Scientist: The target is a bacterial PilZ domain-containing protein, with this sequence: MDSKPEGRAYFRAAVSIPARYAVDGRLGYAEGWINDLSGGGVKLVTGEDLPAGGVLALRFLLPESPEPIDAHGRVVLSYRDHPQGRYALGVTFTAIDGGQRERIVRYVQTLQLRHLQEGMR

The starting design is a 67-residue minibinder: QLSPEDAEKLFKAAEALYEAKSQGKDPKEIRRARNKLIRVVREQIKTADPETRRFLEAWLRWIERNA

A model of the two together, with the target as the first chain:
Amino acid sequence: MDSKPEGRAYFRAAVSIPARYAVDGRLGYAEGWINDLSGGGVKLVTGEDLPAGGVLALRFLLPESPEPIDAHGRVVLSYRDHPQGRYALGVTFTAIDGGQRERIVRYVQTLQLRHLQEGMR
Amino acid sequence: QLSPEDAEKLFKAAEALYEAKSQGKDPKEIRRARNKLIRVVREQIKTADPETRRFLEAWLRWIERNA
Repeated sequence: MDSKPEGRAYFRAAVSIPARYAVDGRLGYAEGWINDLSGGGVKLVTGEDLPAGGVLALRFLLPESPEPIDAHGRVVLSYRDHPQGRYALGVTFTAIDGGQRERIVRYVQTLQLRHLQEGMR
Repeated sequence: QLSPEDAEKLFKAAEALYEAKSQGKDPKEIRRARNKLIRVVREQIKTADPETRRFLEAWLRWIERNA
């Protein structure tokens, strides 16, 4: 699994990042949690159910800068974490600035390199 | 996870620092915004779960190095 075959394929990293999101057609922001991150999308954990096909704007922070990442995405998978009253949403980015995507890609690479170097994480 | 109130504080403090830098504010104002963000992060680390704490600690290290 050493190759990245296409520009659409992005490596993923397990993360723990607070996020804000705004659902298209609805006022205001809601809070969620990103626990999987790639240049192509996120897994967003939230307290509400959003159906597949739903469109949302995302905002979150990366540790390398106080500059927010802003993106638009579409829910491609949604399921209930019933015992915890939470929902897990697979969100693919539908609009994101190339520079902001590159920040994500570099951050994920940094995490992967640290894991290889430390061997204990 | 952070509470909604704690997440809002974190985002507001981070946005204030980012805006001060992007607007070319006086260095004293930028330092003040950075110190406020540091205080918010340190307070939230005290009660954060392990995954949230790792994120906040990494961010704190970045802020301190780039001070």

Where does it sit?

Colleague: Its first and third helices cover target strands bearing Pro18, Arg20, Arg59 and Phe60, and the loop from Leu61 to Pro68. Its N-terminus lies against target Trp33. All structures and effects on binding here are computed, not measured.

Scientist: What does Phe11Met + Tyr18Glu do to the starting design?

Colleague: In the first helix, binder Phe11 rests on target Pro18, Ala19, Arg20, Arg59, Phe60 and Leu61, while Tyr18 lies along target Pro66, Glu67 and Pro68. The mutant ranks lower, with no reliable binding pose. Losing both rings probably costs packing, and the new glutamate might repel target Glu67.

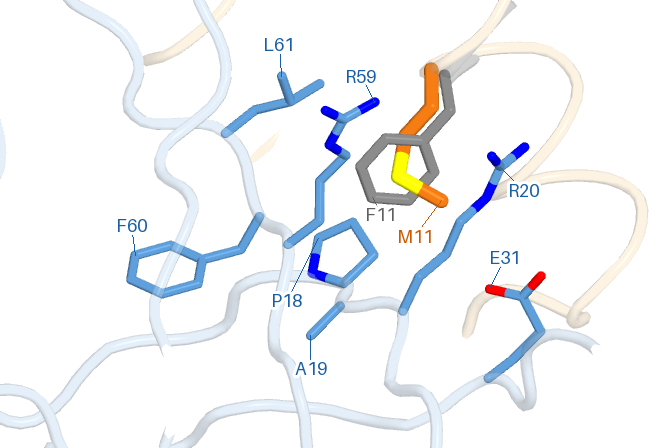
Phe11Met, overlaid on the earlier pose near target Pro18, Arg20 and Leu61, with the old side chain gray, the new one orange and target residues blue. In every panel, a dashed line is a polar contact in that particular model; the description keeps to bonds found in a majority of the models.

Scientist: And Phe11Leu alone?

Colleague: That replaces the ring in the same patch with a branched hydrophobe. Predicted binding is reduced, and the placement is again uncertain. Hydrophobicity alone seems insufficient, perhaps because leucine cannot span the patch.

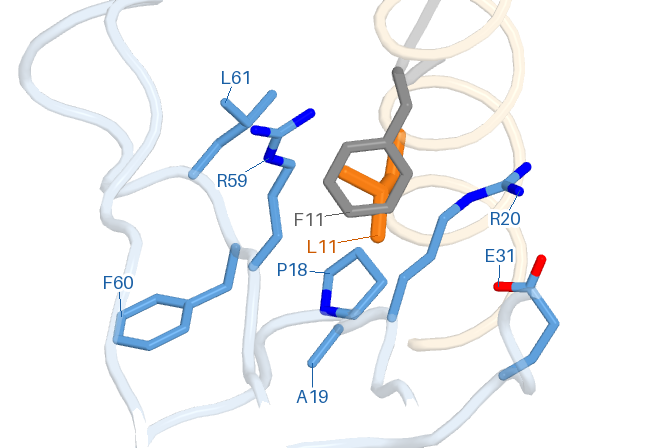
Phe11Leu beside target Pro18, Arg20, Phe60 and Leu61.

Scientist: What about Lys12Glu + Phe55Tyr?

Colleague: Binder Lys12 has no stable partner. Phe55, in the third helix, nestles against target Ile17, Pro18, Leu61 and Pro63. This mutant ranks far higher and becomes the working design. Tyr55 keeps that packing and adds a hydrogen bond to the backbone of target Leu61, while Glu12 makes no lasting contact. Binder Leu2 also shifts onto target Pro18 and hydrogen-bonds to Trp33 through its backbone. The tyrosine hydroxyl is a plausible cause, though this pair cannot separate the edits.

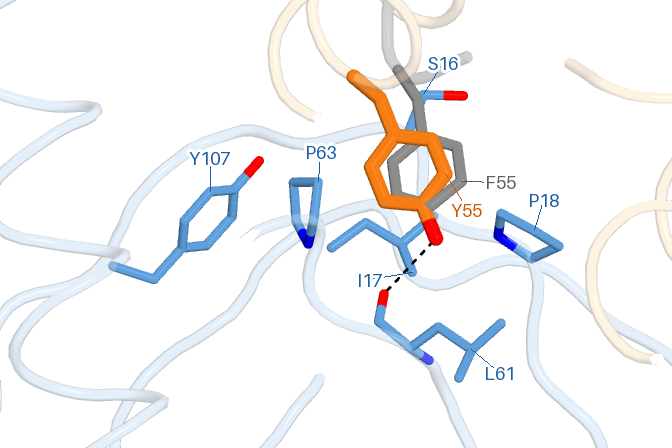
Phe55Tyr among target Ile17, Pro18, Leu61 and Pro63.

Scientist: How does Phe11Met + Trp62Lys fare?

Colleague: Phe11 fills its usual patch. Binder Trp62, in the third helix, covers target Pro63 through Pro66 and hydrogen-bonds to the Glu64 backbone. The modelled interface deteriorates sharply. Met11 reaches only Arg20, Arg59 and Leu61, and Lys62 only Pro63 and Glu64, without the hydrogen bond. Flexible chains probably cover these surfaces less well than rings, even with lysine beside an acidic residue.

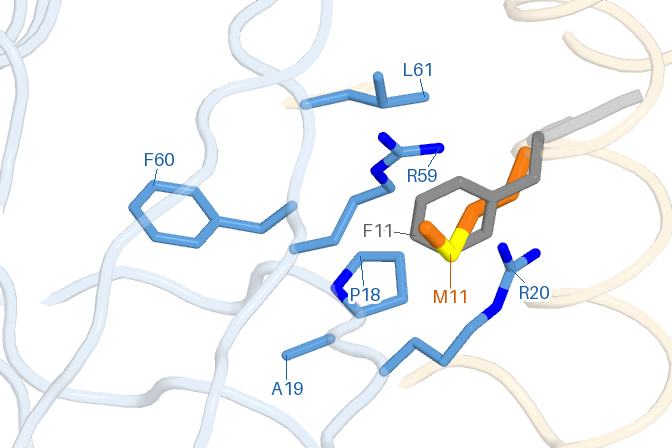
Phe11Met near target Arg20, Arg59 and Leu61.

Scientist: Suppose we take Leu2Asp + Tyr55Leu?

Colleague: Binder Leu2 touches target Pro18 and bonds to Trp33, while Tyr55 has its packing and its bond to Leu61. The result is a much poorer predicted binder, with no dependable pose. Leucine lacks both ring and hydroxyl, and aspartate brings charge to a nonpolar contact. Either could be responsible.

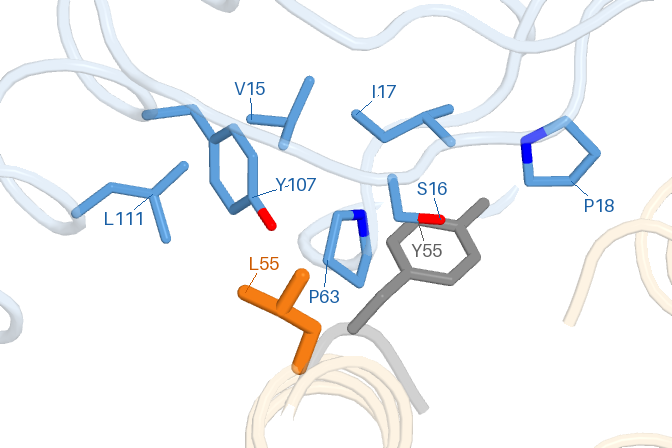
Tyr55Leu, overlaid on the earlier pose near target Ile17, Pro18 and Pro63.

Scientist: What happens with Gln1Gly + Tyr18Gln?

Colleague: In the working design, Gln1 leans on target Trp33 and hydrogen-bonds to Asn35, and Tyr18 spans Pro66 to Pro68. The pair is predicted to weaken binding. Gly1 only grazes target Ser16, Gln18 loses Pro68, and the bond from binder Leu2 to Trp33 disappears. Thinner packing at both places may explain it.

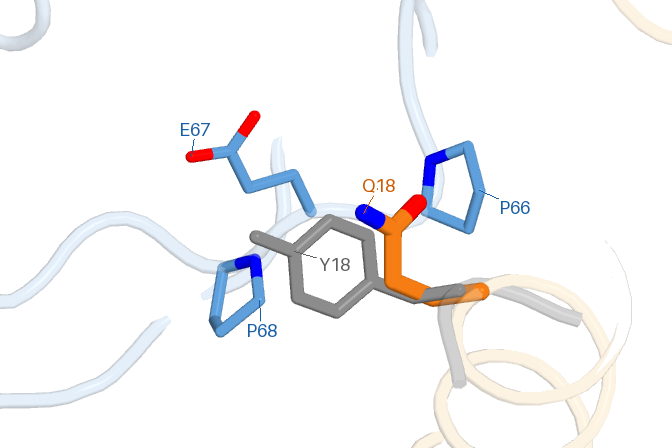
Tyr18Gln alongside target Pro66, Glu67 and Pro68.

Scientist: And Gln1Trp?

Colleague: This puts a large ring where glutamine meets target Trp33 and Asn35. It ranks lower. Trp1 contacts Trp33 and Arg86 but loses the Asn35 hydrogen bond, which suggests that bulk does not replace a polar contact here.

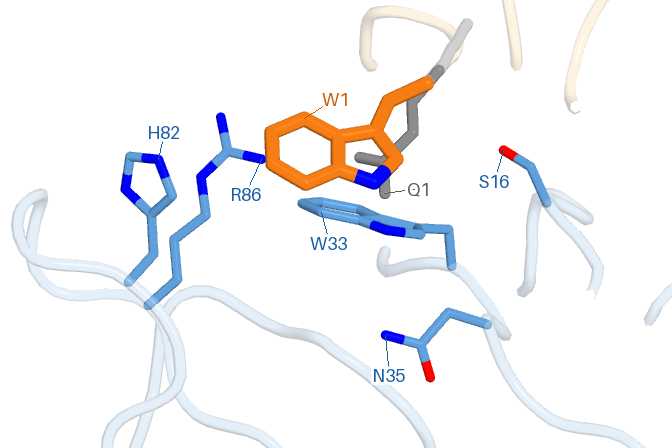
Gln1Trp near target Trp33, Asn35 and Arg86.

Scientist: Where does Glu51Ala + Tyr55Trp land?

Colleague: Binder Glu51 rests against target Ser16, one helical turn from Tyr55 and its bond to Leu61. Predicted binding is greatly reduced, and no convincing pose emerges. Tryptophan may be too bulky or unable to reproduce the hydroxyl's geometry, but trimming Glu51 could contribute too.

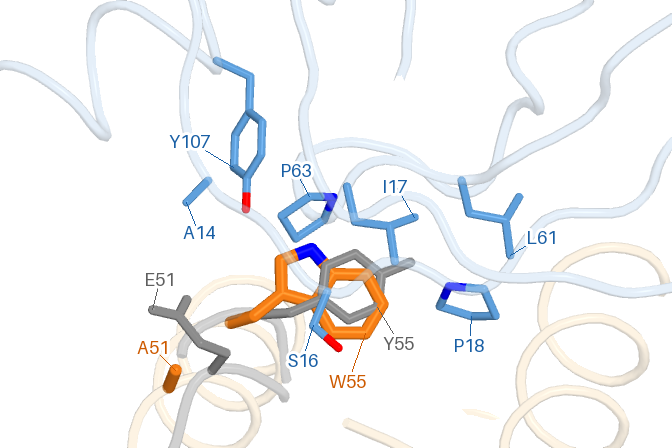
Tyr55Trp and Glu51Ala near target Ser16, Pro18, Leu61 and Pro63.

Scientist: What of Glu8Ile + Arg61Ile?

Colleague: Binder Glu8, in the first helix, just brushes target Arg20. Binder Arg61, in the third, sits near the like charge of target Arg114. This is a poorer predicted binder. Ile8 skims Arg20 and Glu31, Ile61 has no steady partner, and Leu2 loses its bond to Trp33. Isoleucines may suit these charged surroundings badly, offsetting any relief from repulsion.

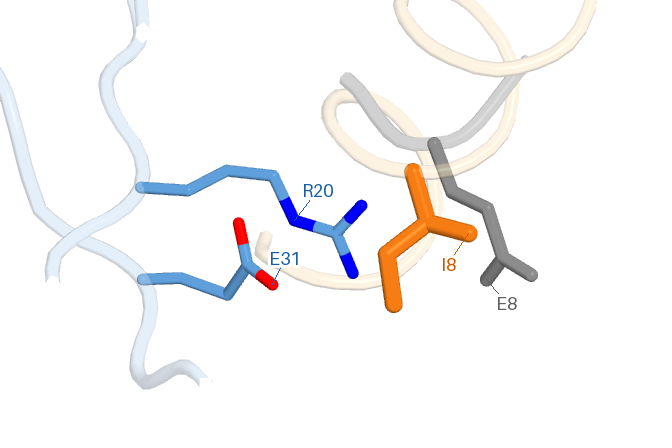
Glu8Ile near target Arg20 and Glu31.

Scientist: What about Tyr55Phe by itself?

Colleague: That removes only the hydroxyl from the residue bonded to target Leu61, leaving binder Glu12 in place. The mutant ranks far lower and has no trustworthy pose. So Glu12 cannot sustain the earlier gain without the tyrosine, whose hydrogen bond probably fixes the ring in position.

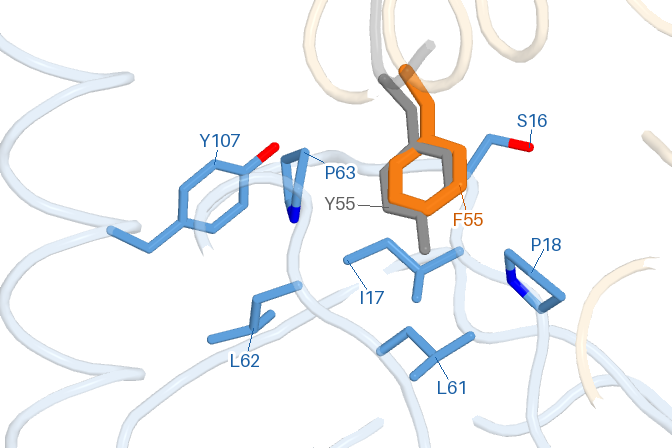
Tyr55Phe near target Ile17, Pro18, Leu61 and Pro63.

Scientist: How about Ser22Lys + Arg54Lys?

Colleague: Neither binder Ser22, on the first helix, nor Arg54, on the third, holds a steady target contact. Predicted binding is improved, and both edits join the working design. Neither lysine finds a lasting partner, and binder Leu2 slips off target Pro18, so the contacts do not explain the gain.

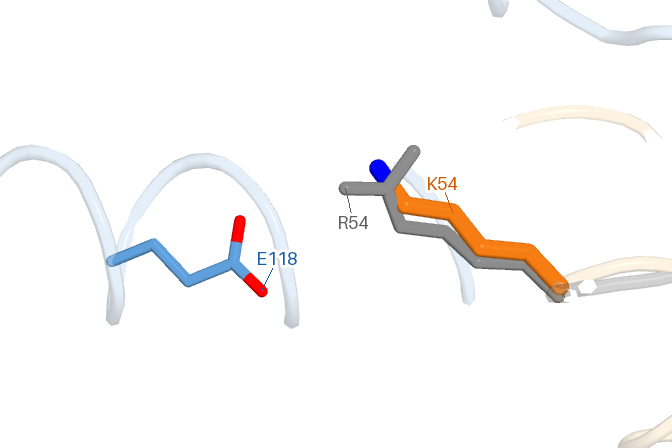
Arg54Lys with target Glu118.

Scientist: And Gln1Gly + Trp59Phe?

Colleague: Gln1 now touches target Trp33 and hydrogen-bonds to Arg86. Binder Trp59, in the third helix, presses on target Leu61, Pro63, Ser65 and Pro66. The modelled interface deteriorates. Gly1 merely grazes Ser16 and Trp33, and Phe59 no longer reaches Leu61. Binder Leu2 and Pro4 pick up target Pro18 and Glu31, respectively, but apparently cannot offset the losses.

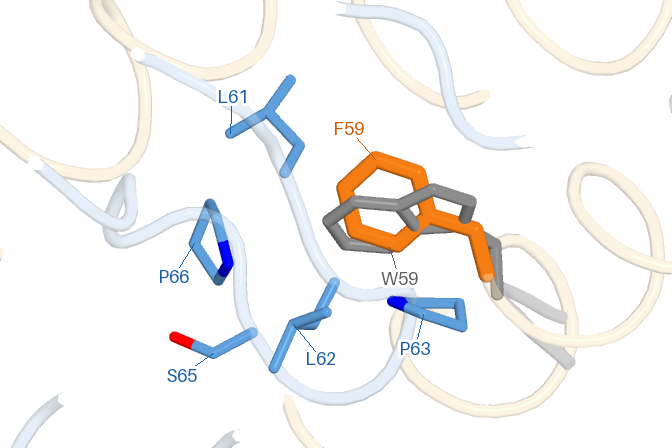
Trp59Phe against the target loop at Leu61, Pro63, Ser65 and Pro66.

Scientist: What does Ile63Leu do?

Colleague: Binder Ile63 is in the third helix, with no regular target contact. The mutant is a better predicted binder, so the working design takes Leu63. It has no steady contact either. Leucine generally suits helices better and might steady the one carrying Tyr55, Trp59 and Trp62, but that is only an inference.

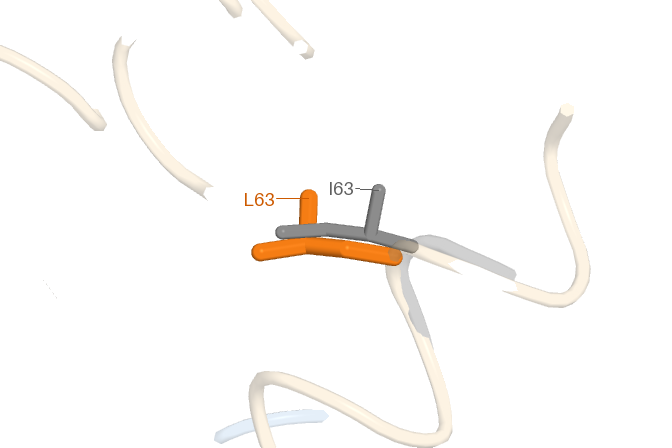
Ile63Leu, with no target residue close enough to be drawn.

Scientist: What about Gln1Ser + Glu8Thr?

Colleague: Gln1 has target Trp33 and its bond to Arg86, while Glu8 lightly touches Arg20. Predicted binding is essentially unchanged, and the working design stays as it is. Ser1 keeps Trp33 but loses Arg86, and Thr8 hydrogen-bonds to target Glu31. The loss and gain may cancel, or both may be minor.

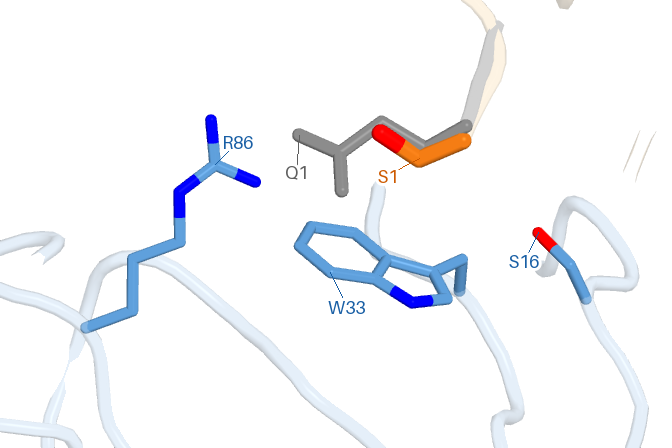
Gln1Ser near target Trp33 and Arg86.

Scientist: And Phe11Trp + Tyr55Phe?

Colleague: Both original rings touch target Pro18 and Leu61, with Tyr55 also bonded to the Leu61 backbone. Together the edits are predicted to weaken binding greatly. Trp11 loses Pro18 and Ala19, Phe55 loses Leu61 entirely, and binder Trp59 leaves target Pro66. Removing the hydroxyl was already costly alone, so the tryptophan's share is unclear.

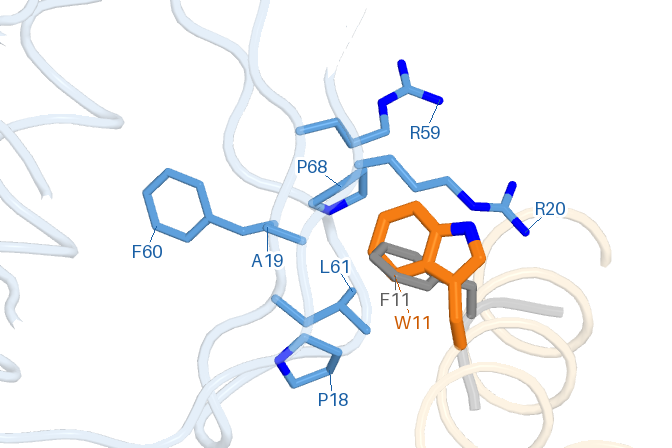
Phe11Trp near target Arg20, Arg59, Phe60 and Leu61.

Scientist: How does Phe11Tyr + Glu51Asn compare?

Colleague: Phe11 covers its patch between target Pro18 and Leu61, and Glu51 now only brushes target Ala14 and Ser16. This mutant ranks lower. Tyr11 hydrogen-bonds to the backbones of target Pro18 and Arg59, but its packing shrinks to Pro18, Arg20 and Leu61. Asn51 grazes Ser16. The new bonds may not repay the lost packing and the burial of a hydroxyl, though Asn51 could also matter.

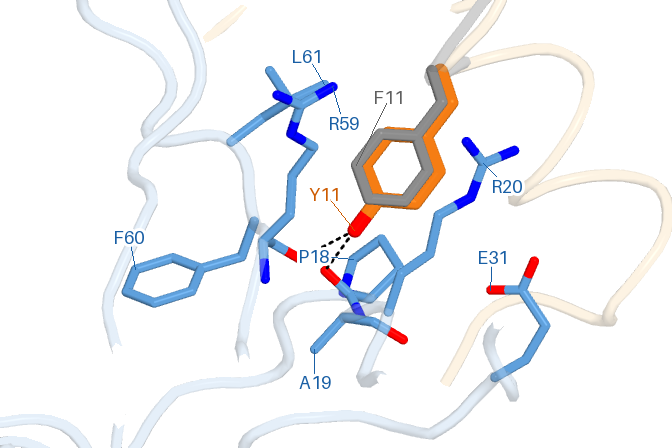
Phe11Tyr near target Pro18, Arg20, Arg59 and Leu61.

Scientist: Which design is best overall?

Colleague: The one carrying Lys12Glu + Ser22Lys + Arg54Lys + Phe55Tyr + Ile63Leu. It ranks far higher than the start, and its interface is predicted with confidence. Its sequence is: QLSPEDAEKLFEAAEALYEAKKQGKDPKEIRRARNKLIRVVREQIKTADPETRKYLEAWLRWLERNA

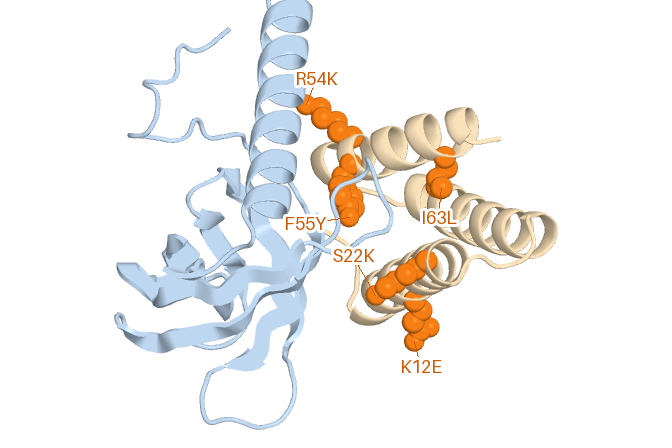
The final complex, with the target pale blue, the binder pale orange and side chains that differ from the start as orange spheres.

Scientist: So what does this target want from a binder?

Colleague: The predictions favor aromatic side chains over target Pro18 and the Leu61 to Pro68 loop. The clearest preference is tyrosine at binder position 55, combining packing with a hydrogen bond to the Leu61 backbone. Position 11 favors phenylalanine, as every mutant replacing it ranks lower, though only leucine appears alone. Binder Tyr18, Trp59 and Trp62 cover the loop, with Trp62 bonding to the Glu64 backbone, but the evidence for each comes from paired edits.

At the edge, a polar residue at binder position 1 beside target Trp33 looks preferable to glycine or tryptophan. Away from the contacts, the predictions favor Leu63 and the Lys22 and Lys54 pair, for uncertain reasons. They argue against shrinking or enlarging the central rings, trading their packing for new hydrogen bonds and, above all, losing the hydroxyl of Tyr55.